The target is a DUF2946 family protein from Gammaproteobacteria, or possibly one domain of it. The site takes in a helix, the loop leading into it and nearby strands, and the binder is an antibody Fv.

Target sequence: MEDWVQRALAKWPNVPHLYGWIHLDRRGQWFLQGERVDRPKLIDMMRFNYAADDRGCWFFQNGPQRGYVTLAYTPLVFRVQPGGDLIAHTDQTPMQIRQCYLDSDGSVVLDADLGAGCLDGEDLPWVLEHLDVQGGDSVESAVDAALGLPSGSQTTLRLDWRDRSIAVMRLDANAMPTSLGFEREPQPPEAGA

Starting design: VH: EVQLVQSGAEVKKPGSSVKVSCKASGGIFRGQLISWVRQAPGQGLEWMGVILPIIGLIDYAQKFQGRVTITADESTSTAYMELSSLRSEDTAVYYCAREPVIPYEDQNIYWGQGTLVTVSS VL: NFMLTQPHSVSESPGKTVTISCTRSSGSIGSNYVQWYQQRPGSAPTTVIYRDSERPSGVPDRFSGSIDSSSNSASLTISGLKTEDEADYYCQSYETGTNKDVFGGGTKLTVL

This is the structural model for those sequences.
């Protein structure tokens, strides 16, 4: 057997793609069958080999095998760095934010060039400091009003990020996958697809 | 306490294969990242490959690609390393080592006792 | 791909302090955790340091690990040196985003 053929066979074990075994929570923590991963080598391997397919299903690439990820919320989790730059749990920095969303519980989701990502709750004070209100209301009043709006409504809020002013929309957590093009619970394709 | 017990020493002829076992006790086997490392006489430690059973992660060092096969049997909590097409330079002590990937287990890296494989005619 | 370079041997007297270096050839030493293993002659390796500076249960506190970003190296320091510390010592790290472990070439510690 040719050496390159042996290398190909060894790299592609006969193991099907995994579904429902890997989870990502709202703080960017990885779980294997319900247990939080805290081994740095494995965390790095998952977050640096993380991508989406054309169905909007996110997975970690393990050689030829994909481990599809069940999402507690969004495929990315953002943190605010000193100086106001954003960083994803994948160590990537978004260059564009197209839209900001506010869910009914006050969580913030960004539609970024990298993909959809929620902000860690520890960064919500930063968001409040960088919200502007169209109109005469205080930020606190405008946020309270926005939380009461129906899902899909425009708010009077705008988020200042870098030299950009980004519109804030109200959107329920259960509407985000369809609106932002991702799957929280990836499923195997149907047979014959 | 985690313990790794390996199979006994083997004497093999060139061109044959060897399969070394590594039985783990203590901890949750499927959540163990099991590495295989060898040490030729008078030489340092050389990484061969790894398995993580919970997600079926398997990878090999390029040097051994095509000759090494690493597997695990969760029902017996045993990892295996098989090296084929043996040569005299494959004479070494073969070790398994484990580290957990979940927070509720002992975070230490444990080593098996080693398995001497001698390749001679 | 990177290499970890260790001195081939070091020696020191009982009661003294020795430091064994582990220099990374490319990329930052601080990007990936470093482990240290002790191997006495004829024995399997045992872990003396993991995650740069953590000691497993049963390892004396005279063993310590550290990272020096300016020299791009890790160090294993053994104070209060004892004759039982005579062994080979290996550093180990990993390549970011891969499964590959990288070992240093090993250092023979002689206690005179």
């Amino acid at each position: 057997m040719e050496d390159w053929v042996q290398r190909a066979l060894a790299k592609w074990p006969n193991v099907p793609h995994l579904y429902g075994w890997i989870h990502l929570d709202r703080r960017g923590q990885w779980f294997l069958q319900g247990e939080r991963v805290d081994r740095p080598k494995l965390i790095d391997m998952m977050r640096f080999n993380y991508a989406a397919d054309d169905r909007g299903c996110w997975f970690f690439q393990n050689g030829p095998q994909r481990g599809y990820v069940t999402l507690a919320y969004t495929p990315l989790v953002f943190r605010v760095q000193p100086g106001g730059d954003l960083i994803a749990h994948t160590d990537q920095t978004p260059m564009q934010i197209r839209q900001c969303y506010l869910d009914s519980d006050g969580s913030v989701v960004l539609d970024a060039d990298l993909g959809a990502g929620c902000l860690d709750g520890e960064d919500l004070p930063w968001v409040l400091e960088h919200l502007d209100v169209q109109g005469g209301d205080s930020v606190e009043s405008a946020v309270d009003a926005a939380l009461g709006l129906p899902s899909g409504s425009q708010t009077t809020l705008r988020l200042d990020w870098r030299d950009r002013s980004i519109a804030v929309m109200r959107l329920d957590a259960n509407a985000m996958p369809t609106s932002l093009g991702f799957e929280r619970e990836p499923q195997p394709p149907e047979a014959g697809a | 306490e985690v313990q790794l017990v390996q199979s006994g020493a083997e004497v093999k002829k060139p061109g044959s294969s060897v399969k070394v076992s590594c039985k783990a006790s203590g901890g949750i086997f499927r959540g163990q990242l099991i590495s295989w490392v060898r040490q030729a006489p008078g030489q340092g430690l050389e990484w061969m490959g790894v398995i993580l059973p919970i997600i079926g992660l398997i990878d090999y060092a390029q040097k051994f690609q095509g000759r090494v096969t690493i597997t695990a049997d969760e029902s017996t909590s045993t990892a295996y390393m098989e090296l084929s097409s043996l040569r005299s330079e494959d004479t070494a002590v073969y070790y398994c080592a484990r580290e957990p990937v979940i927070p509720y287990e002992d975070q230490n890296i444990y080593w098996g006792q080693g398995t001497l494989v001698t390749v001679s005619s | 791909n990177f290499m970890l370079t260790q001195p081939h041997s070091v020696s020191e007297s009982p009661g003294k302090t020795v430091t064994i270096s582990c220099t990374r050839s490319s990329g930052s030493i601080g990007s990936n955790y470093v482990q240290w293993y002790q191997q006495r002659p004829g024995s399997a390796p045992t872990t003396v340091i993991y995650r740069d500076s953590e000691r497993p249960s049963g390892v004396p506190d005279r063993f310590s690990g550290s990272i020096d970003s300016s020299s791009n190296s890790a160090s294993l320091t053994i104070s209060g040196l004892k004759t039982e510390d005579e062994a080979d010592y290996y550093c180990q790290s990993y390549e970011t985003g891969t499964n590959k472990d990288v070992f240093g070439g090993g250092t023979k510690l002689t206690v005179l």

The target's loop carries the charged E35, R36, D38 and R39. Its helical stretch presents P40, K41, L42, M45 and F48, and its strands add L32, F60 and N62. Binder residues are always marked VH or VL, and numbering runs sequentially along each chain.

All structures and binding changes here are computed, with none measured in the lab. Each round makes replacements in the incumbent, the best design so far.

## Round 1: VH 55 and 100

What would you expect VH I55→S + VH P100→D to do to binding?

Prediction: Probably weaken it, so the starting design stays.

VH I55, in CDR-H2, rests against the target's hydrophobic L18, L32 and F60, while VH P100, in CDR-H3, only grazes R39. The variant cannot be placed reliably on the target. Serine may suit that greasy patch poorly, or losing proline may loosen CDR-H3, but the two effects cannot be separated.

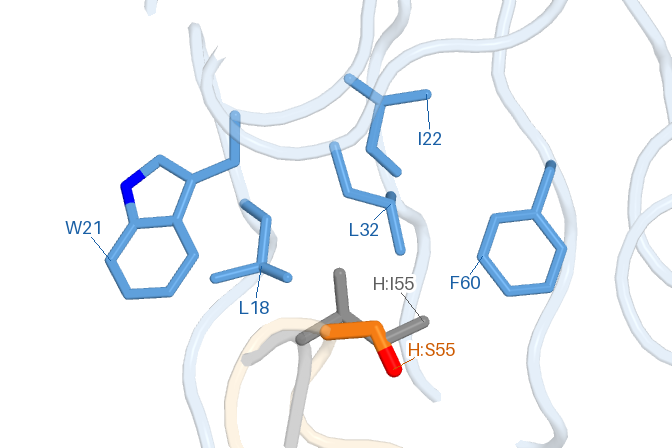
VH I55→S laid onto the earlier pose, with the old side chain gray, the new one orange and target residues, including L18, L32 and F60, blue. Only one of the repeated predictions is pictured each time, with dashes for its possible hydrogen bonds; the text counts only contacts that most of the models share.

## Round 2: VL 33

Does VL Y33→E make the interface more complementary?

Prediction: Yes, modelled binding improves greatly, and this becomes the incumbent.

Both side chains lean on the target's P40 from CDR-L1. Elsewhere, VH E99 gains a salt bridge to K41, while hydrogen bonds to D38 and D44 disappear. An acid plausibly suits this spot because P40 sits between the positively charged R39 and K41.

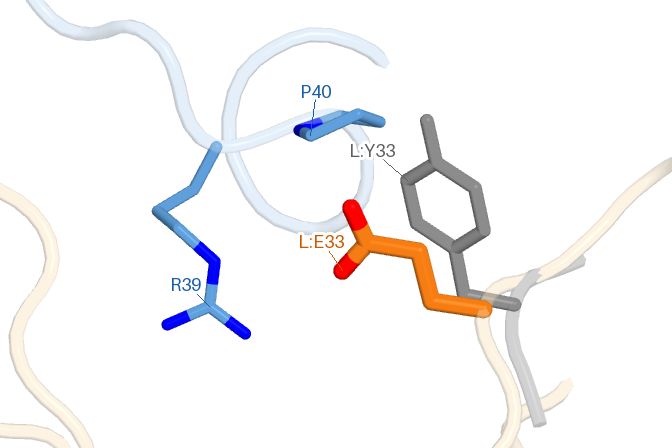
VL Y33→E beside target R39 and P40.

## Round 3: VH 58

Should we anticipate weaker binding from VH I58→T than from the incumbent?

Prediction: No, better binding is anticipated, and the replacement is kept.

In CDR-H2, isoleucine brushes the target's W4 and N62, and threonine brushes only N62, which explains little. The benefit may be indirect, since VH R30 gains a salt bridge to E35 and the VH I54 backbone gains a hydrogen bond to Q33.

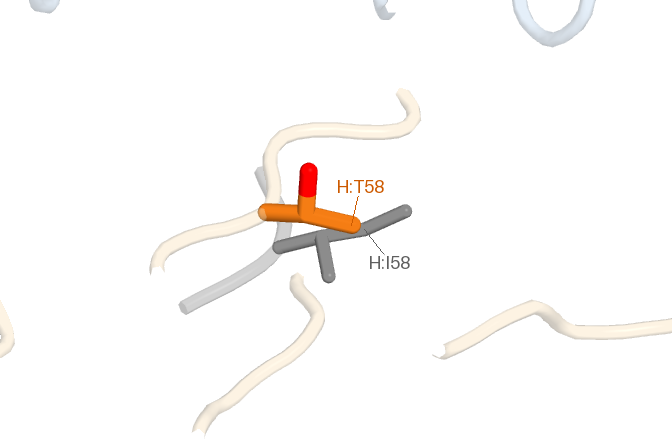
VH I58→T, with no target residue close enough to draw.

## Round 4: VH 99 and VL 33

What effect, if any, would you expect from VH E99→R + VL E33→Q?

Prediction: Probably much weaker binding. Both glutamates stay.

In the incumbent, VH E99 in CDR-H3 forms salt bridges with the target's R39 and K41, and VL E33 now pairs with R39 too. The variant has no dependable modelled position. Removing both acids while adding a positive charge likely turns attraction into repulsion, though neither replacement can be blamed alone.

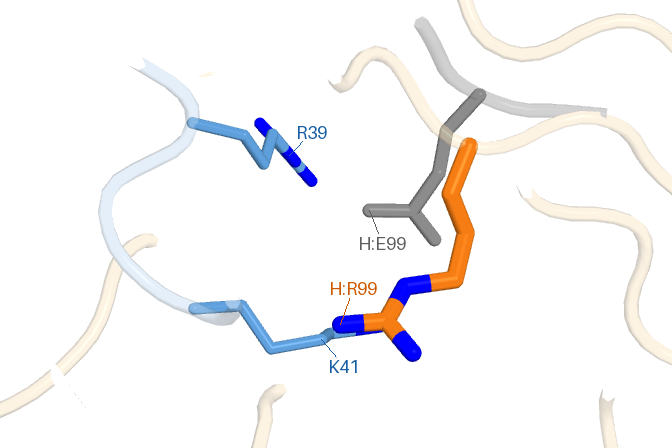
VH E99→R laid onto the earlier pose, with target R39 and K41.

## Round 5: VL 99

Does VL N99→L improve the fit to the target?

Prediction: Yes, computed binding improves, and leucine joins the incumbent.

At this CDR-L3 position, asparagine lies against the target's K41, whereas leucine reaches K41, L42 and M45. A nonpolar side chain seems a better partner than an amide for this largely hydrophobic part of the helix.

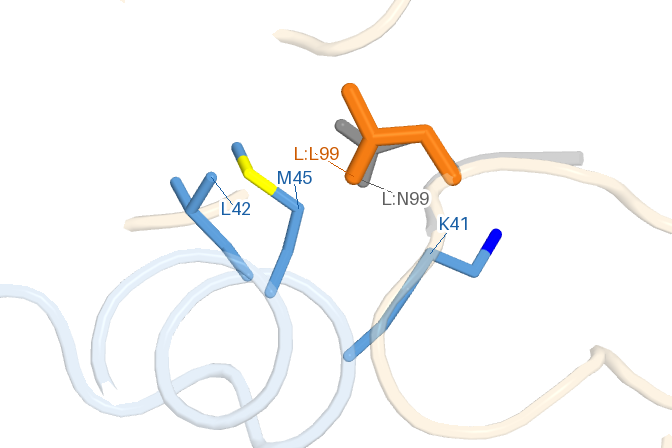
VL N99→L with target K41, L42 and M45.

## Round 6: VH 103

Would the VH P103→S variant bind less well than the incumbent?

Prediction: No, comparable binding is anticipated. Proline stays.

Both residues sit against the target's D38 from CDR-H3. Serine adds a backbone-to-backbone hydrogen bond with R36, but VL Y94 loses its bond to the K41 backbone, so gain and loss may cancel.

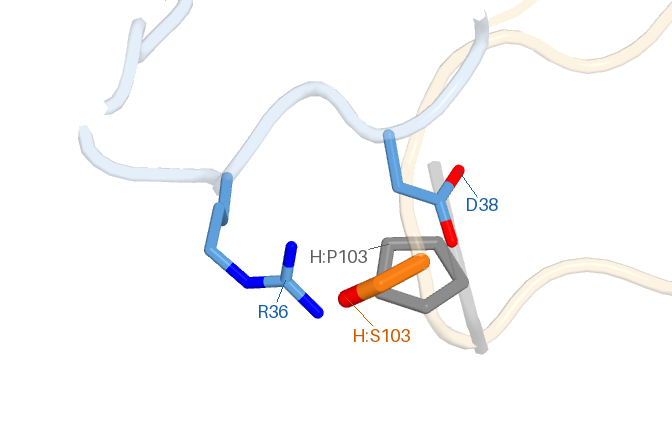
VH P103→S near target R36 and D38.

## Round 7: VH 54 and VL 99

How would you expect binding to respond to VH I54→Q + VL L99→A?

Prediction: Probably hardly at all, so the incumbent stands.

In CDR-H2, VH I54 nestles against the target's L32 and Q33, and glutamine trades that packing for a hydrogen bond to Q33. Alanine at VL 99 keeps M45 but loses K41 and L42. A small nonpolar residue may be enough there, unless the glutamine is masking a cost.

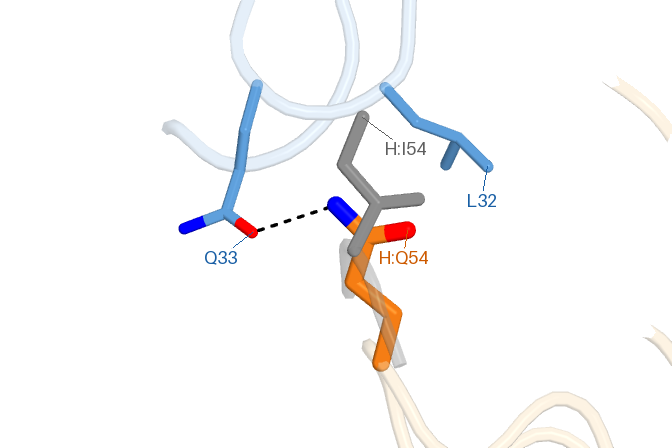
VH I54→Q beside target L32 and Q33.

## Round 8: VL 99

Does VL L99→D give a better match to the target's surface?

Prediction: No, modelled binding worsens sharply. Leucine stays.

Leucine covers the target's K41, L42 and M45, and with aspartate no convincing complex emerges. Although K41 offers a positive charge nearby, stripping water from a carboxylate to bury it against L42 and M45 probably costs too much.

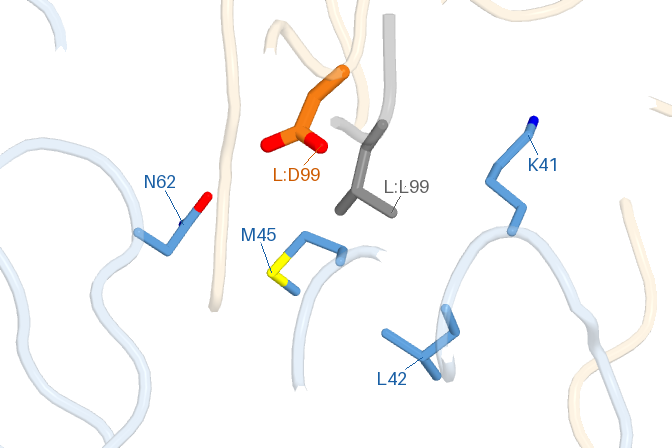
VL L99→D laid onto the earlier pose, with target K41, L42, M45 and N62.

## Round 9: VL 97

Should we anticipate a loss of binding with VL G97→P?

Prediction: No, similar binding is expected, and glycine remains.

The CDR-L3 backbone here forms a hydrogen bond with the target's N49 in both designs. Proline adds packing against F48 without evident benefit, suggesting that the backbone contact matters more than the side chain.

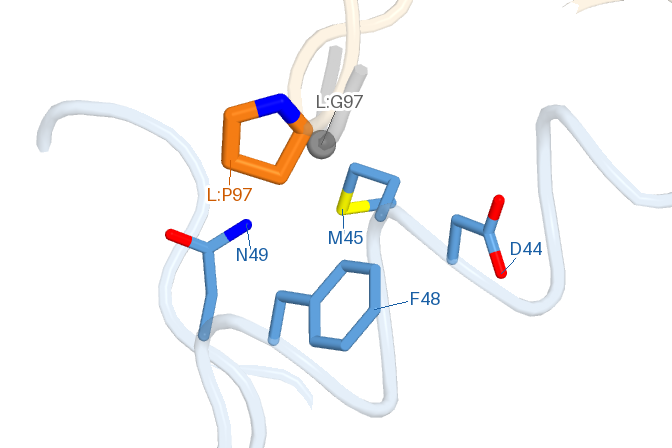
VL G97→P with target D44, M45, F48 and N49.

## Round 10: VL 99

What do you think VL L99→Y does to binding strength?

Prediction: It probably weakens it greatly, so leucine is retained.

Tyrosine still meets the target's L42 and M45 but gives up leucine's contact with K41. That alone is a thin explanation, since the alanine variant loses it too. More likely, the bulky ring and its polar hydroxyl fit the space poorly.

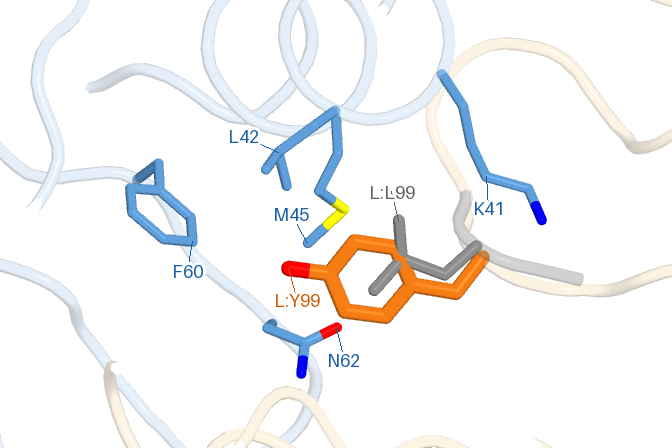
VL L99→Y among target K41, L42, M45, F60 and N62.

## Round 11: VL 101

Does VL D101→E improve complementarity?

Prediction: No, computed binding is essentially unchanged. Aspartate stays.

Either acid forms a salt bridge from CDR-L3 to the target's K41, although with glutamate VL Y94 loses its hydrogen bond to the K41 backbone. Side-chain length appears to matter little between these two acids.

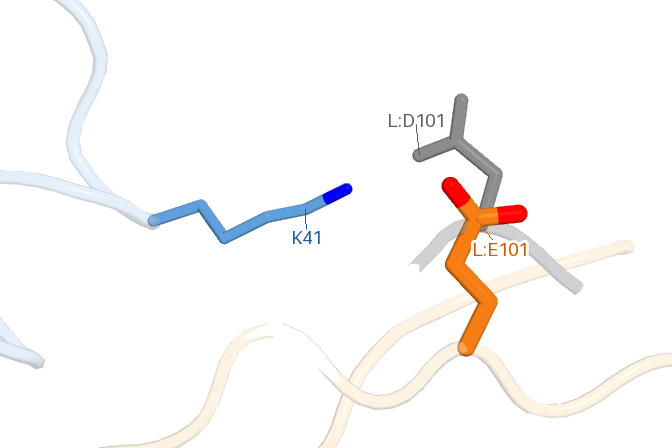
VL D101→E beside target K41.

## Round 12: VH 31 and 104

Would VH G31→F + VH Y104→K bind less well than the incumbent?

Prediction: No, stronger binding is anticipated, and both replacements carry forward.

Neither original residue touches the target consistently. Now VH F31, in CDR-H1, lies against L32 and E35, while VH K104, in CDR-H3, forms a salt bridge with E35. VH P103 also picks up R36. Added packing and charge pairing could each help, and this round cannot divide the credit.

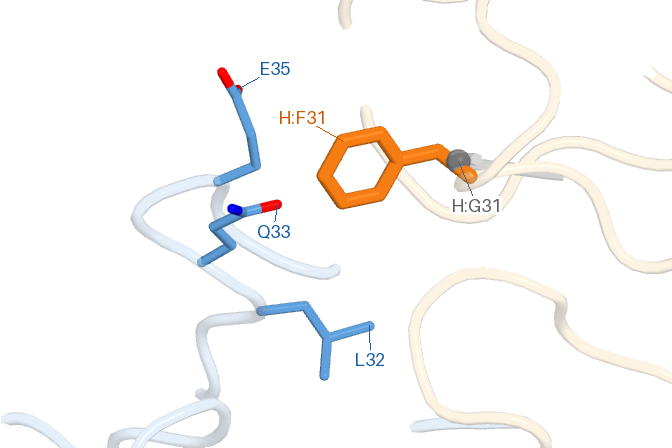
VH G31→F with target L32, Q33 and E35.

## Round 13: VH 99

What change in binding, if any, would you expect from VH E99→Y?

Prediction: Probably next to none, so glutamate remains.

Tyrosine keeps the packing against the target's R39 but forfeits the salt bridges to R39 and K41. Meanwhile, VH L57 gains contact with F60 and Q65, and VL R51 is no longer close to the like-charged R39. These shifts may compensate, and VL E33 and VL D101 may already supply enough negative charge.

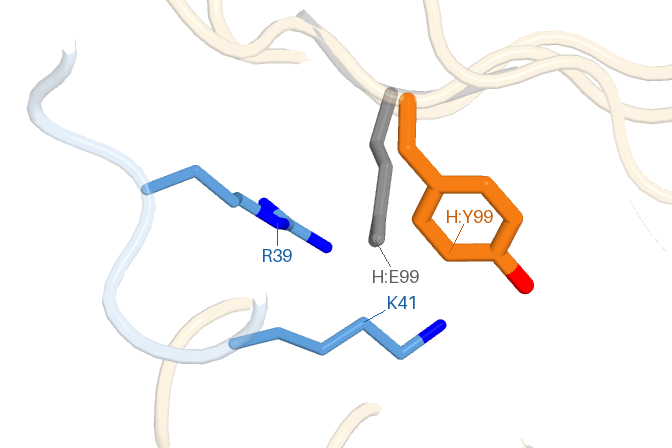
VH E99→Y near target R39 and K41.

## Round 14: VH 30 and 99

Does VH R30→S + VH E99→W make for a better-matched interface?

Prediction: No, modelled binding is about the same. Neither replacement is kept.

In CDR-H1, serine loses the hydrogen bond that VH R30 makes to the target's Q33. Tryptophan only skims R39, where glutamate pairs with both R39 and K41. Those polar contacts appear dispensable in this setting.

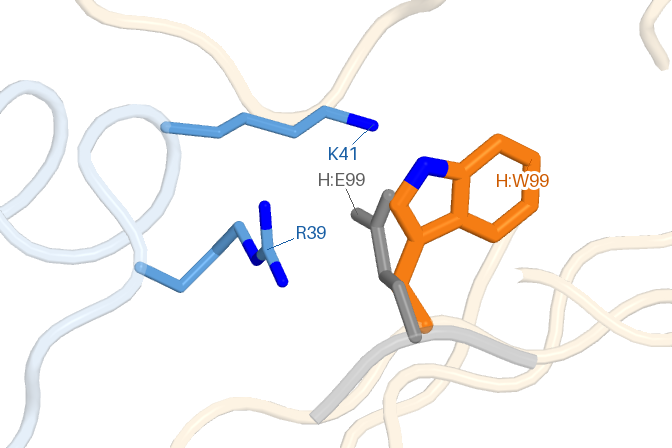
VH E99→W near target R39 and K41.

## What this target wants

The best design overall is the one from round 12, predicted to bind far better than the start. It carries VH G31→F + VH I58→T + VH Y104→K + VL Y33→E + VL N99→L.

Final design: VH: EVQLVQSGAEVKKPGSSVKVSCKASGGIFRFQLISWVRQAPGQGLEWMGVILPIIGLTDYAQKFQGRVTITADESTSTAYMELSSLRSEDTAVYYCAREPVIPKEDQNIYWGQGTLVTVSS VL: NFMLTQPHSVSESPGKTVTISCTRSSGSIGSNEVQWYQQRPGSAPTTVIYRDSERPSGVPDRFSGSIDSSSNSASLTISGLKTEDEADYYCQSYETGTLKDVFGGGTKLTVL

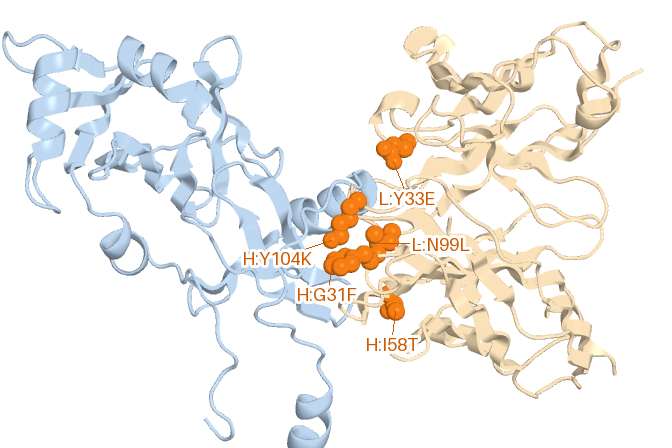
The final complex, with the target pale blue, the binder pale orange and side chains that differ from the start as orange spheres.

The predictions favor acids facing the target's R39 and K41. Glutamate at VL 33 is the clearest case, and either acid serves at VL 101. With those present, VH 99 accepts a neutral aromatic, but arginine there combined with a neutral VL 33 is strongly disfavored.

Against the target's L42 and M45, they favor a modestly sized nonpolar residue at VL 99. Leucine outranks asparagine, alanine is tolerated in the one pairing tried, and aspartate and tyrosine are the ones to avoid.

Around the target's L32 and E35, they favor phenylalanine at VH 31 together with lysine at VH 104. Threonine is preferred to isoleucine at VH 58, for reasons the contacts leave unclear. Finally, they favor keeping the hydrophobic VH I55 and the rigid VH P100 over exchanging both for polar residues.